Student: The target is a death domain-containing protein from Araneoidea spiders, possibly just one domain of it: MASYFIYIHQLPFQPRRELCRILDADTRWEELGGIHMDYDVKTLTLIGQVLQRDKSPTWELLNKYSEQNGTIKRLFVMLARMDHQRAMSVLKPYVEE

The starting binder is an antibody Fv: VH: QVQLQESGPGLVKPSETLSLTCTVSGFSVQSYNVHWVRQAPGKGLEWLGVIQLNGKTYYNTPFTSRLTISVDTSKNQFSLKLSSVTAADTAVYYCAREDPDGLAHWGQGTLVTVSS VL: EIVLTQSPDFQSVTPKEKVTITCRASQSVIFFLHWYQQKPDQSPKLLIKHAKNLHSGIPSRFSGSGSGTDFTLTINSLEAEDAATYYCQQDVEEPSTFGQGTKLEIK

Predicted starting complex, target first:
Amino acid sequence: MASYFIYIHQLPFQPRRELCRILDADTRWEELGGIHMDYDVKTLTLIGQVLQRDKSPTWELLNKYSEQNGTIKRLFVMLARMDHQRAMSVLKPYVEE
Amino acid sequence: QVQLQESGPGLVKPSETLSLTCTVSGFSVQSYNVHWVRQAPGKGLEWLGVIQLNGKTYYNTPFTSRLTISVDTSKNQFSLKLSSVTAADTAVYYCAREDPDGLAHWGQGTLVTVSS
Amino acid sequence: EIVLTQSPDFQSVTPKEKVTITCRASQSVIFFLHWYQQKPDQSPKLLIKHAKNLHSGIPSRFSGSGSGTDFTLTINSLEAEDAATYYCQQDVEEPSTFGQGTKLEIK
Repeated sequence: MASYFIYIHQLPFQPRRELCRILDADTRWEELGGIHMDYDVKTLTLIGQVLQRDKSPTWELLNKYSEQNGTIKRLFVMLARMDHQRAMSVLKPYVEE
Repeated sequence: QVQLQESGPGLVKPSETLSLTCTVSGFSVQSYNVHWVRQAPGKGLEWLGVIQLNGKTYYNTPFTSRLTISVDTSKNQFSLKLSSVTAADTAVYYCAREDPDGLAHWGQGTLVTVSS
Repeated sequence: EIVLTQSPDFQSVTPKEKVTITCRASQSVIFFLHWYQQKPDQSPKLLIKHAKNLHSGIPSRFSGSGSGTDFTLTINSLEAEDAATYYCQQDVEEPSTFGQGTKLEIK
């Protein structure tokens, strides 16, 4: 069966939610967004403010990256450079090992 | 069916600018990353750069000051310009498209010779 | 920049035999490693993507293996038309890089 999971918006709900749970809990979504996606402090601050509405900062970060045609491959590689094994495991089925 | 075709002058004088076009069909120029790769006669493949579907470019380190890659969506064309050329820039130049991993679609290549 | 070093540079091989070409990366490319075949006066042709996934239309005698830094392209039972130069490429990060190539000739 050929994989058609290329862009972040194509990632199914369950793995996306699990990824968000992991990166929200350890707050490493800030490292992901600031260091690897090259977002500035103003942007990261606005994303983080969604916590005041009980919403996921990782979910918002991924929405923003997806608007820039972010791919699951690039996200997976970023997580690998962060040595984030748990987050990588969530995405590994979607990068065609 | 996806096709890419390189074109440009076959001969360029030293110190001038090498200018090539890659005319494409069978896909939207805004939906795929397109790469430029060259090959000096008898030598290996050398990656030059990429223009991503969002318009962002990345260039191989030796070329960052001399290389420009661009796209003209109205003409279904990608362009490469390499300034201040020398004999070392004599090569076959290819454009190639990702799919979406690996370069699955290549043009036939065009030889550019840098000579007086 | 990630340097890819292929081995051997050149190999003269007998038809029907198994041929192995290696590619070593200077740092991990995970599995974002692709193999190409190039015959004289032709454009490169994608053989294998993501270390082991055979590209559409490529004969099953070609296979790939490896991850991280050490990768192998294998041709099981070499055919005469397999005489070509083979390149590995990483696209885990920019700049993308190619190995120096491995030329196979038929005895």

Where do they meet?

Tutor: At a mostly helical patch bordered by loops. Every structure and binding outcome here is computed, and none is measured. Numbering is sequential along each chain; binder residues carry VH or VL, and the rest are the target's.

VL Ile30, VL Phe31, VL Phe32 and VL Val92 cover a hydrophobic surface around Phe76, Val77 and Ala80. Beside it, VL Asp91 pairs with Lys73.

Student: The first trial puts arginine in place of VH Val29, which has no steady target contact. Would that make binding worse or better?

Tutor: Better, in the prediction, so this becomes the working design. Arginine makes no steady contact either, and VH Leu53 loses its packing on Tyr7. The contacts don't explain the gain.

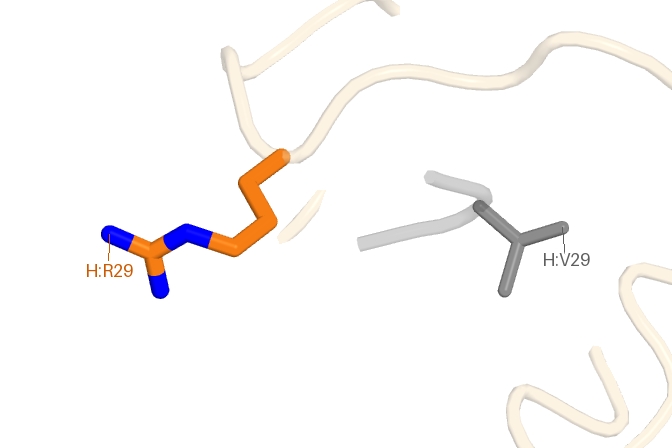
Arginine in place of VH Val29, with no target residue near enough to draw; close-ups show old side chains gray, new ones orange and target residues blue. The close-ups each come from a single predicted structure, whose polar contacts are dashed; some don't hold up in repeat predictions, and the text doesn't count them.

Student: Next come alanine in place of VH Ser31, which grazes Tyr4 and Ile6; leucine in place of VH Gln52, which lacks steady contacts; and tyrosine in place of VL Phe31, which rests against Phe76, Val95 and Glu96. What happens to binding?

Tutor: It is predicted to suffer greatly, and no reliable pose emerges. Tyrosine's hydroxyl may suit that hydrophobic contact poorly, but any of the three edits could be responsible.

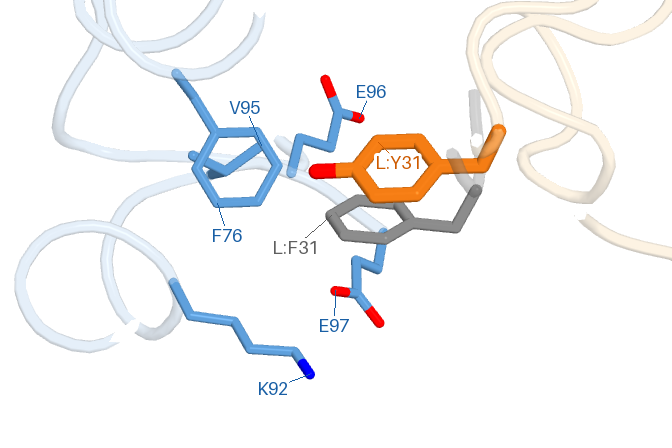
Tyrosine in place of VL Phe31, with target Phe76, Val95 and Glu96.

Student: Does valine in place of VL His50, which brushes Val95 and Glu96, improve or worsen binding?

Tutor: It sharply worsens predicted binding, leaving the binder's placement uncertain. Histidine's shape or polarity may matter more than its light contact suggests.

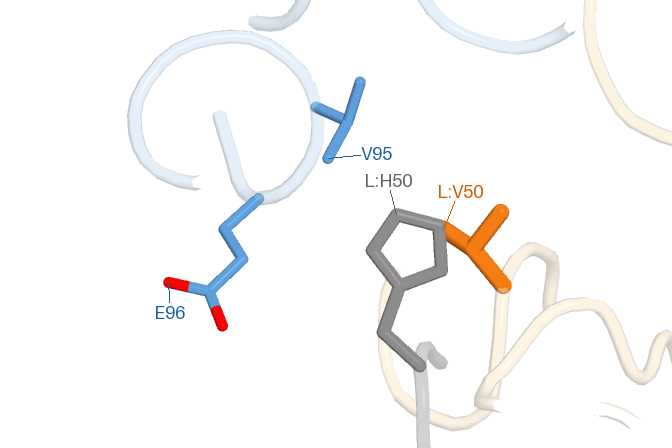
Valine in place of VL His50, with target Val95 and Glu96.

Student: Take tyrosine in place of that histidine, methionine in place of VH Ser31, and valine in place of VH Leu53, which grazes Tyr7. Is that a poorer binder?

Tutor: Yes, far poorer as modelled. The pose changes: VL Tyr50 meets Lys73, VH Val53 meets Gln68, and the VH Met31 backbone hydrogen-bonds to Asn69. These contacts probably reflect a less favorable arrangement, though no single edit can be blamed.

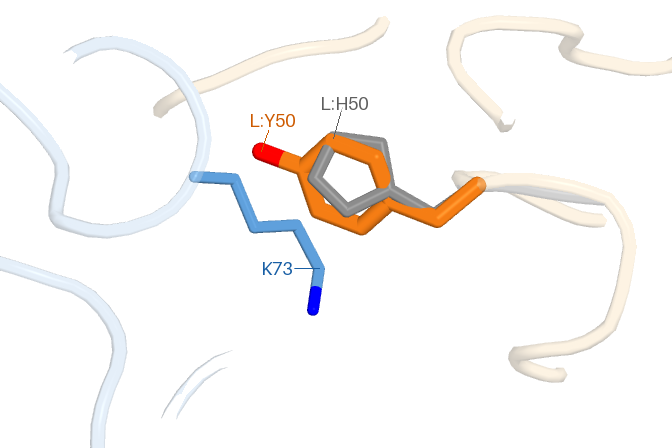
Tyrosine in place of VL His50, binders superimposed, with target Lys73.

Student: Does aspartate in place of VH Asn54, which just reaches Asn69, impair binding?

Tutor: No, it improves predicted binding and joins the working design. Aspartate nestles against Asn69 and hydrogen-bonds to it, plausibly because a carboxylate is a good acceptor. VH Lys56 also gains a hydrogen bond to the Gln68 backbone, and VL His50 settles against Glu96.

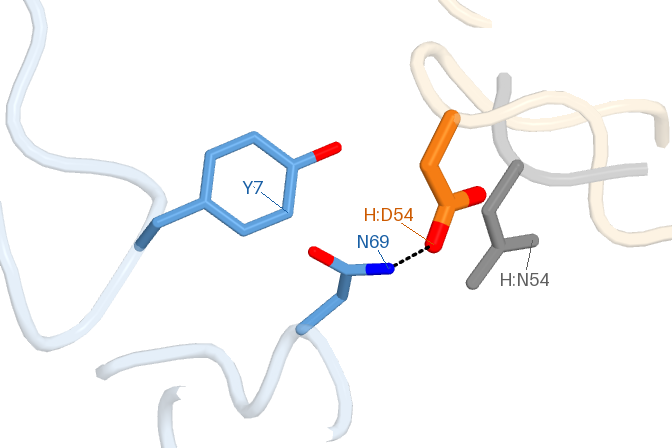
Aspartate in place of VH Asn54, with target Tyr7 and Asn69.

Student: With tyrosine in place of VL Val92, which sits against Val77, does the variant bind less well?

Tutor: Yes, far less well by prediction, with no dependable pose. The ring is probably too bulky for the space against the helix.

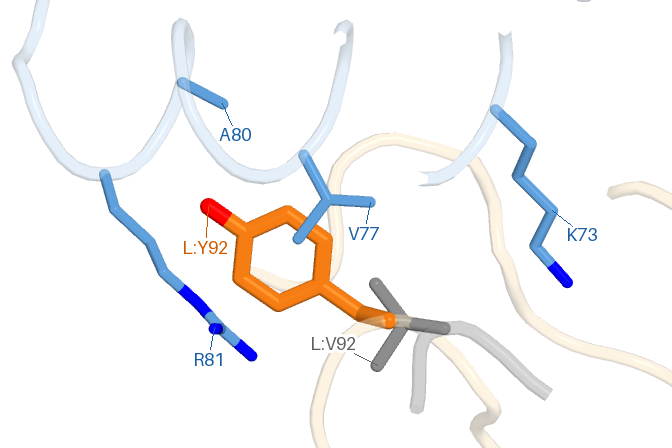
Tyrosine in place of VL Val92, with target Lys73, Val77, Ala80 and Arg81.

Student: Consider glycine in place of VL Ser28, whose backbone bonds to Arg81; lysine in place of VL Phe31, which contacts Phe76 and Glu96; and aspartate in place of VL Glu93, which salt-bridges Arg81. Worse or better?

Tutor: Much worse, the prediction says, and the pose is unresolved. Lysine brings charge to a hydrophobic contact, glycine may loosen the loop, and aspartate has less reach. Their effects can't be separated.

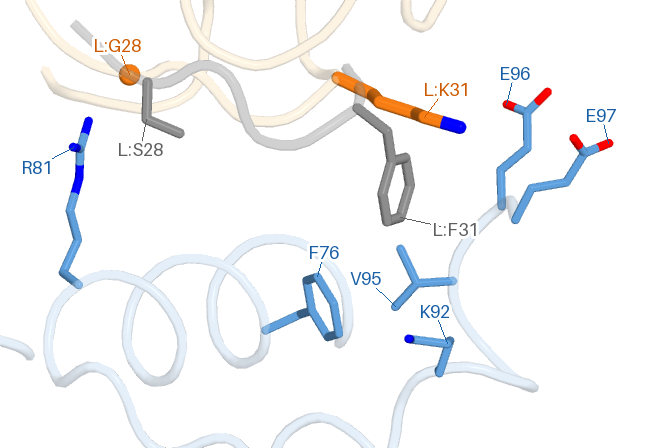
Lysine in place of VL Phe31 and glycine in place of VL Ser28, with target Phe76, Arg81 and Glu96.

Student: Now asparagine in place of VH Pro100, which leans on Tyr4, plus lysine in place of VL Asn53 and glutamine in place of VL His55, both without steady contacts. The effect on binding?

Tutor: A predicted improvement, and all three enter the working design. VH Asn100 lies against Glu97, VL Lys53 grazes it, and VL Gln55 has no steady contact. VH Asp101 gains packing and a salt bridge with Lys73. Removing proline may let the loop adjust, but no edit is tested alone.

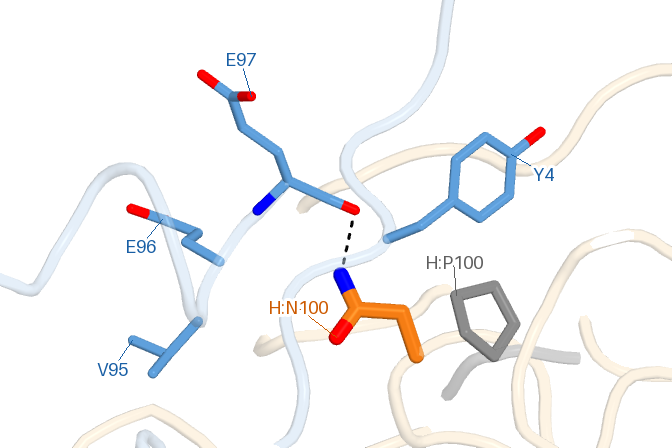
Asparagine in place of VH Pro100, with target Tyr4 and Glu97.

Student: Does isoleucine in place of VH Ser31, now without a steady contact, improve or worsen binding?

Tutor: Neither; it looks neutral in the prediction and isn't kept. Isoleucine finds no partner either, which may explain that, although VL His50 loses its packing against Glu96.

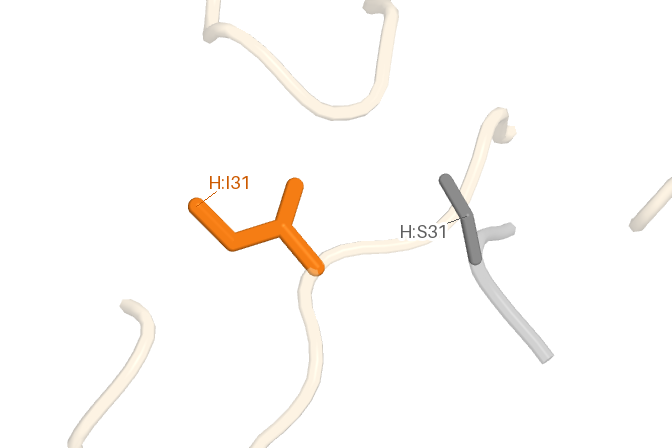
Isoleucine in place of VH Ser31, binders superimposed, with no target residue near enough to draw.

Student: Suppose we put tyrosine in place of VH Leu53, which skims Tyr7; asparagine in place of VH Asp54, which bonds to Asn69; and histidine in place of VL Ser28, whose backbone bonds to Arg81. A poorer binder?

Tutor: Yes, it is expected to be far poorer. VH Tyr53 packs and hydrogen-bonds with Tyr7, and VL His28 keeps the backbone bond, but VH Asn54 loses Asn69. Undoing the helpful aspartate probably contributes, though the other edits may too.

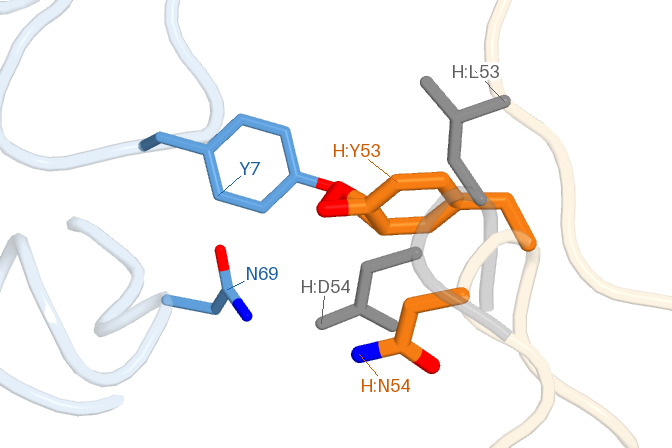
Asparagine in place of VH Asp54 and tyrosine in place of VH Leu53, with target Tyr7 and Asn69.

Student: VL Asp91 holds Lys73 through a salt bridge and a backbone hydrogen bond. Does serine in its place impair binding?

Tutor: No, predicted binding is about the same, and the working design keeps aspartate. The salt bridge goes, the backbone bond stays, and VL His50 gains a hydrogen bond to the Glu97 backbone. VH Asp101 may be enough to balance Lys73's charge.

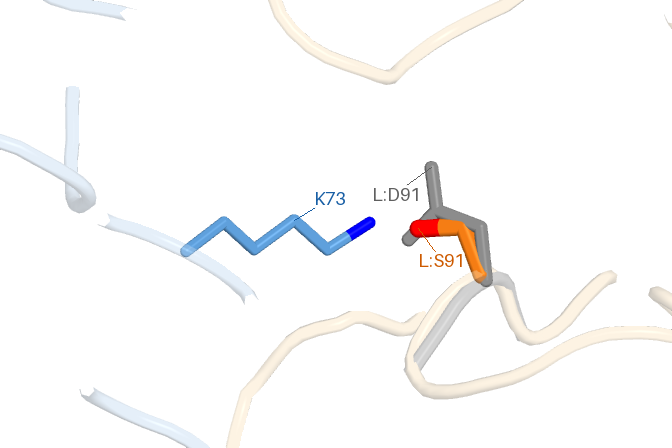
Serine in place of VL Asp91, with target Lys73.

Student: With arginine in place of VL Phe32, which presses against Lys73 and Phe76, does it bind less well?

Tutor: Yes, computed binding falls steeply, with no trustworthy pose. Likely reasons are the lost aromatic packing and a positive charge beside Lys73.

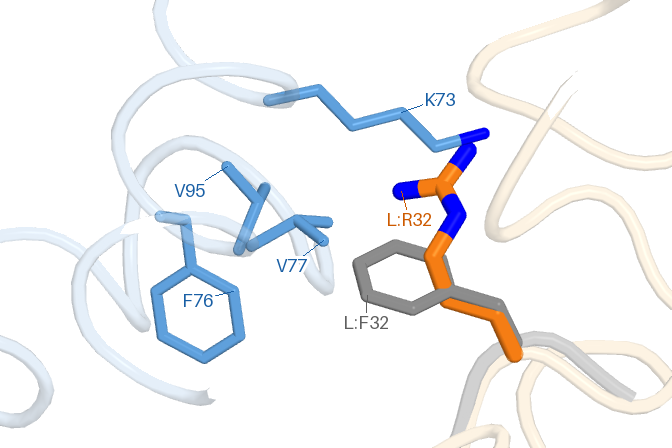
Arginine in place of VL Phe32, overlaid on the working design's pose, with target Lys73, Phe76 and Val77.

Student: Would phenylalanine in place of VH Gln30, which lies against Tyr4, make binding worse or better?

Tutor: Neither, as modelled, so glutamine stays. Phenylalanine keeps the packing and adds a hydrogen bond from its backbone to Tyr4. Perhaps this edge of the site contributes little.

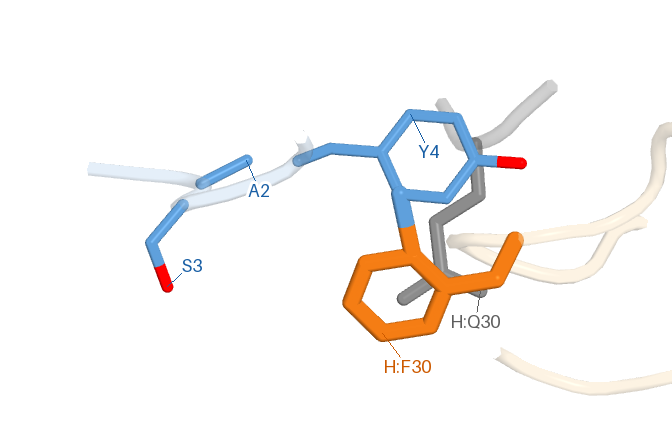
Phenylalanine in place of VH Gln30, with target Ala2, Ser3 and Tyr4.

Student: What about threonine in place of that glutamine, serine in place of VL Asp91 beside Lys73, and glycine in place of VH Ala104, which has no steady contact?

Tutor: Essentially no predicted effect, and none is kept. VH Thr30 loses Tyr4, VL Ser91 hydrogen-bonds to Lys73 through backbone and side chain, and VL His50 bonds to the Glu97 backbone. These positions seem tolerant, though opposing effects could cancel.

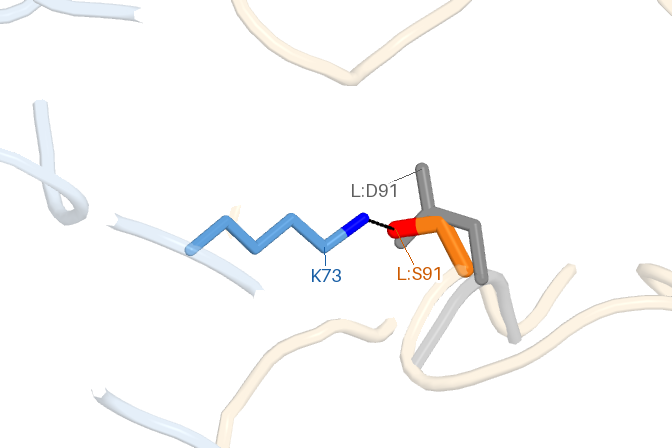
Serine in place of VL Asp91, shown beside target Lys73.

Student: Does glutamate in place of VL His50, which rests on Glu96, improve or worsen binding?

Tutor: It worsens predicted binding greatly, and no convincing pose remains. Glu96 and Glu97 may repel it. Since uncharged valine also fares badly, losing histidine itself probably matters too.

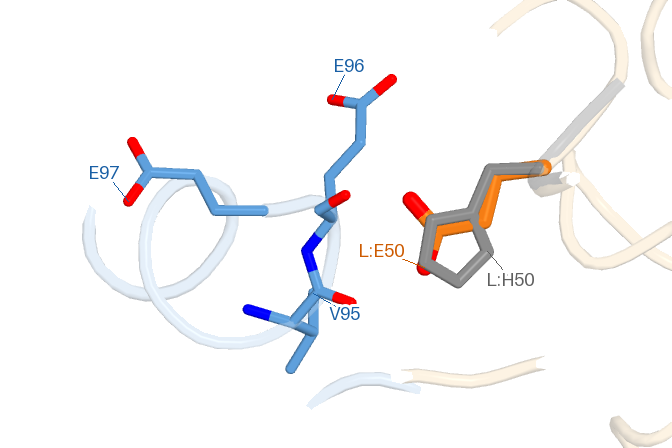
Glutamate in place of VL His50, overlaid on the working design's pose, with target Val95, Glu96 and Glu97.

Student: Does serine in place of VH Gln30, Tyr4's packing partner, give a poorer binder?

Tutor: No, an equivalent one by prediction, so it isn't adopted. Serine only brushes Ala2, Ser3 and Ile6, while VL Lys53 settles against Glu97. The Tyr4 contact again looks dispensable.

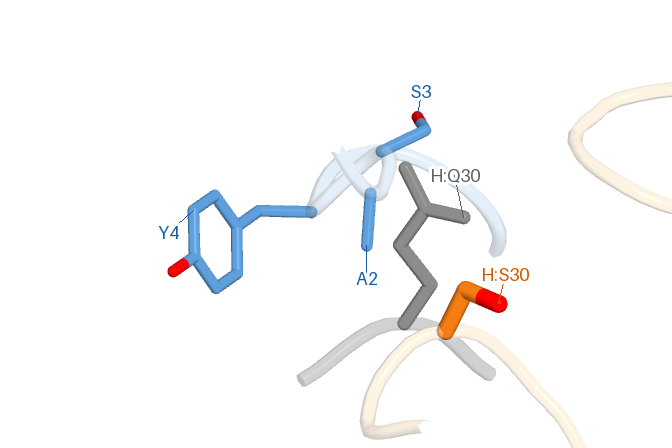
Serine in place of VH Gln30, with target Ala2, Ser3 and Tyr4.

Student: Which design is best overall?

Tutor: The one carrying VH Arg29, VH Asp54, VH Asn100, VL Lys53 and VL Gln55. It has a confidently modelled interface and is predicted to bind far better than the start: VH: QVQLQESGPGLVKPSETLSLTCTVSGFSRQSYNVHWVRQAPGKGLEWLGVIQLDGKTYYNTPFTSRLTISVDTSKNQFSLKLSSVTAADTAVYYCAREDNDGLAHWGQGTLVTVSS VL: EIVLTQSPDFQSVTPKEKVTITCRASQSVIFFLHWYQQKPDQSPKLLIKHAKKLQSGIPSRFSGSGSGTDFTLTINSLEAEDAATYYCQQDVEEPSTFGQGTKLEIK

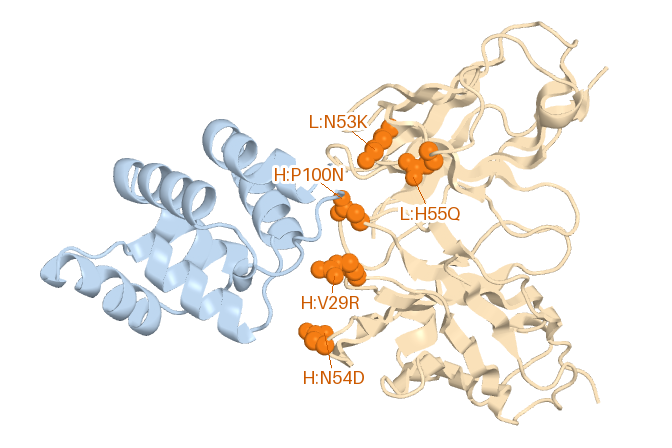
The final complex, with the target pale blue, the binder pale orange and side chains that differ from the start as orange spheres.

Student: So what does this target want from a binder?

Tutor: The predictions favor a hydrophobic center: VL Ile30, phenylalanines at VL 31 and 32, and compact VL Val92, together covering Phe76, Val77 and Ala80.

Around it, they favor acidic partners. VH Asp54 hydrogen-bonds to Asn69, VL Glu93 pairs with Arg81, VL Glu94 with Arg74, and both VH Asp101 and VL Asp91 with Lys73, though serine serves about as well at VL 91. The other salt bridges aren't tested individually. Beside the target's acidic Glu96 and Glu97, the preferred design has VL His50 and neutral, polar VH Asn100. VH 30 accepts varied side chains.

The predictions argue against charge in the aromatic center, a bulky ring at VL 92, and replacing VL His50.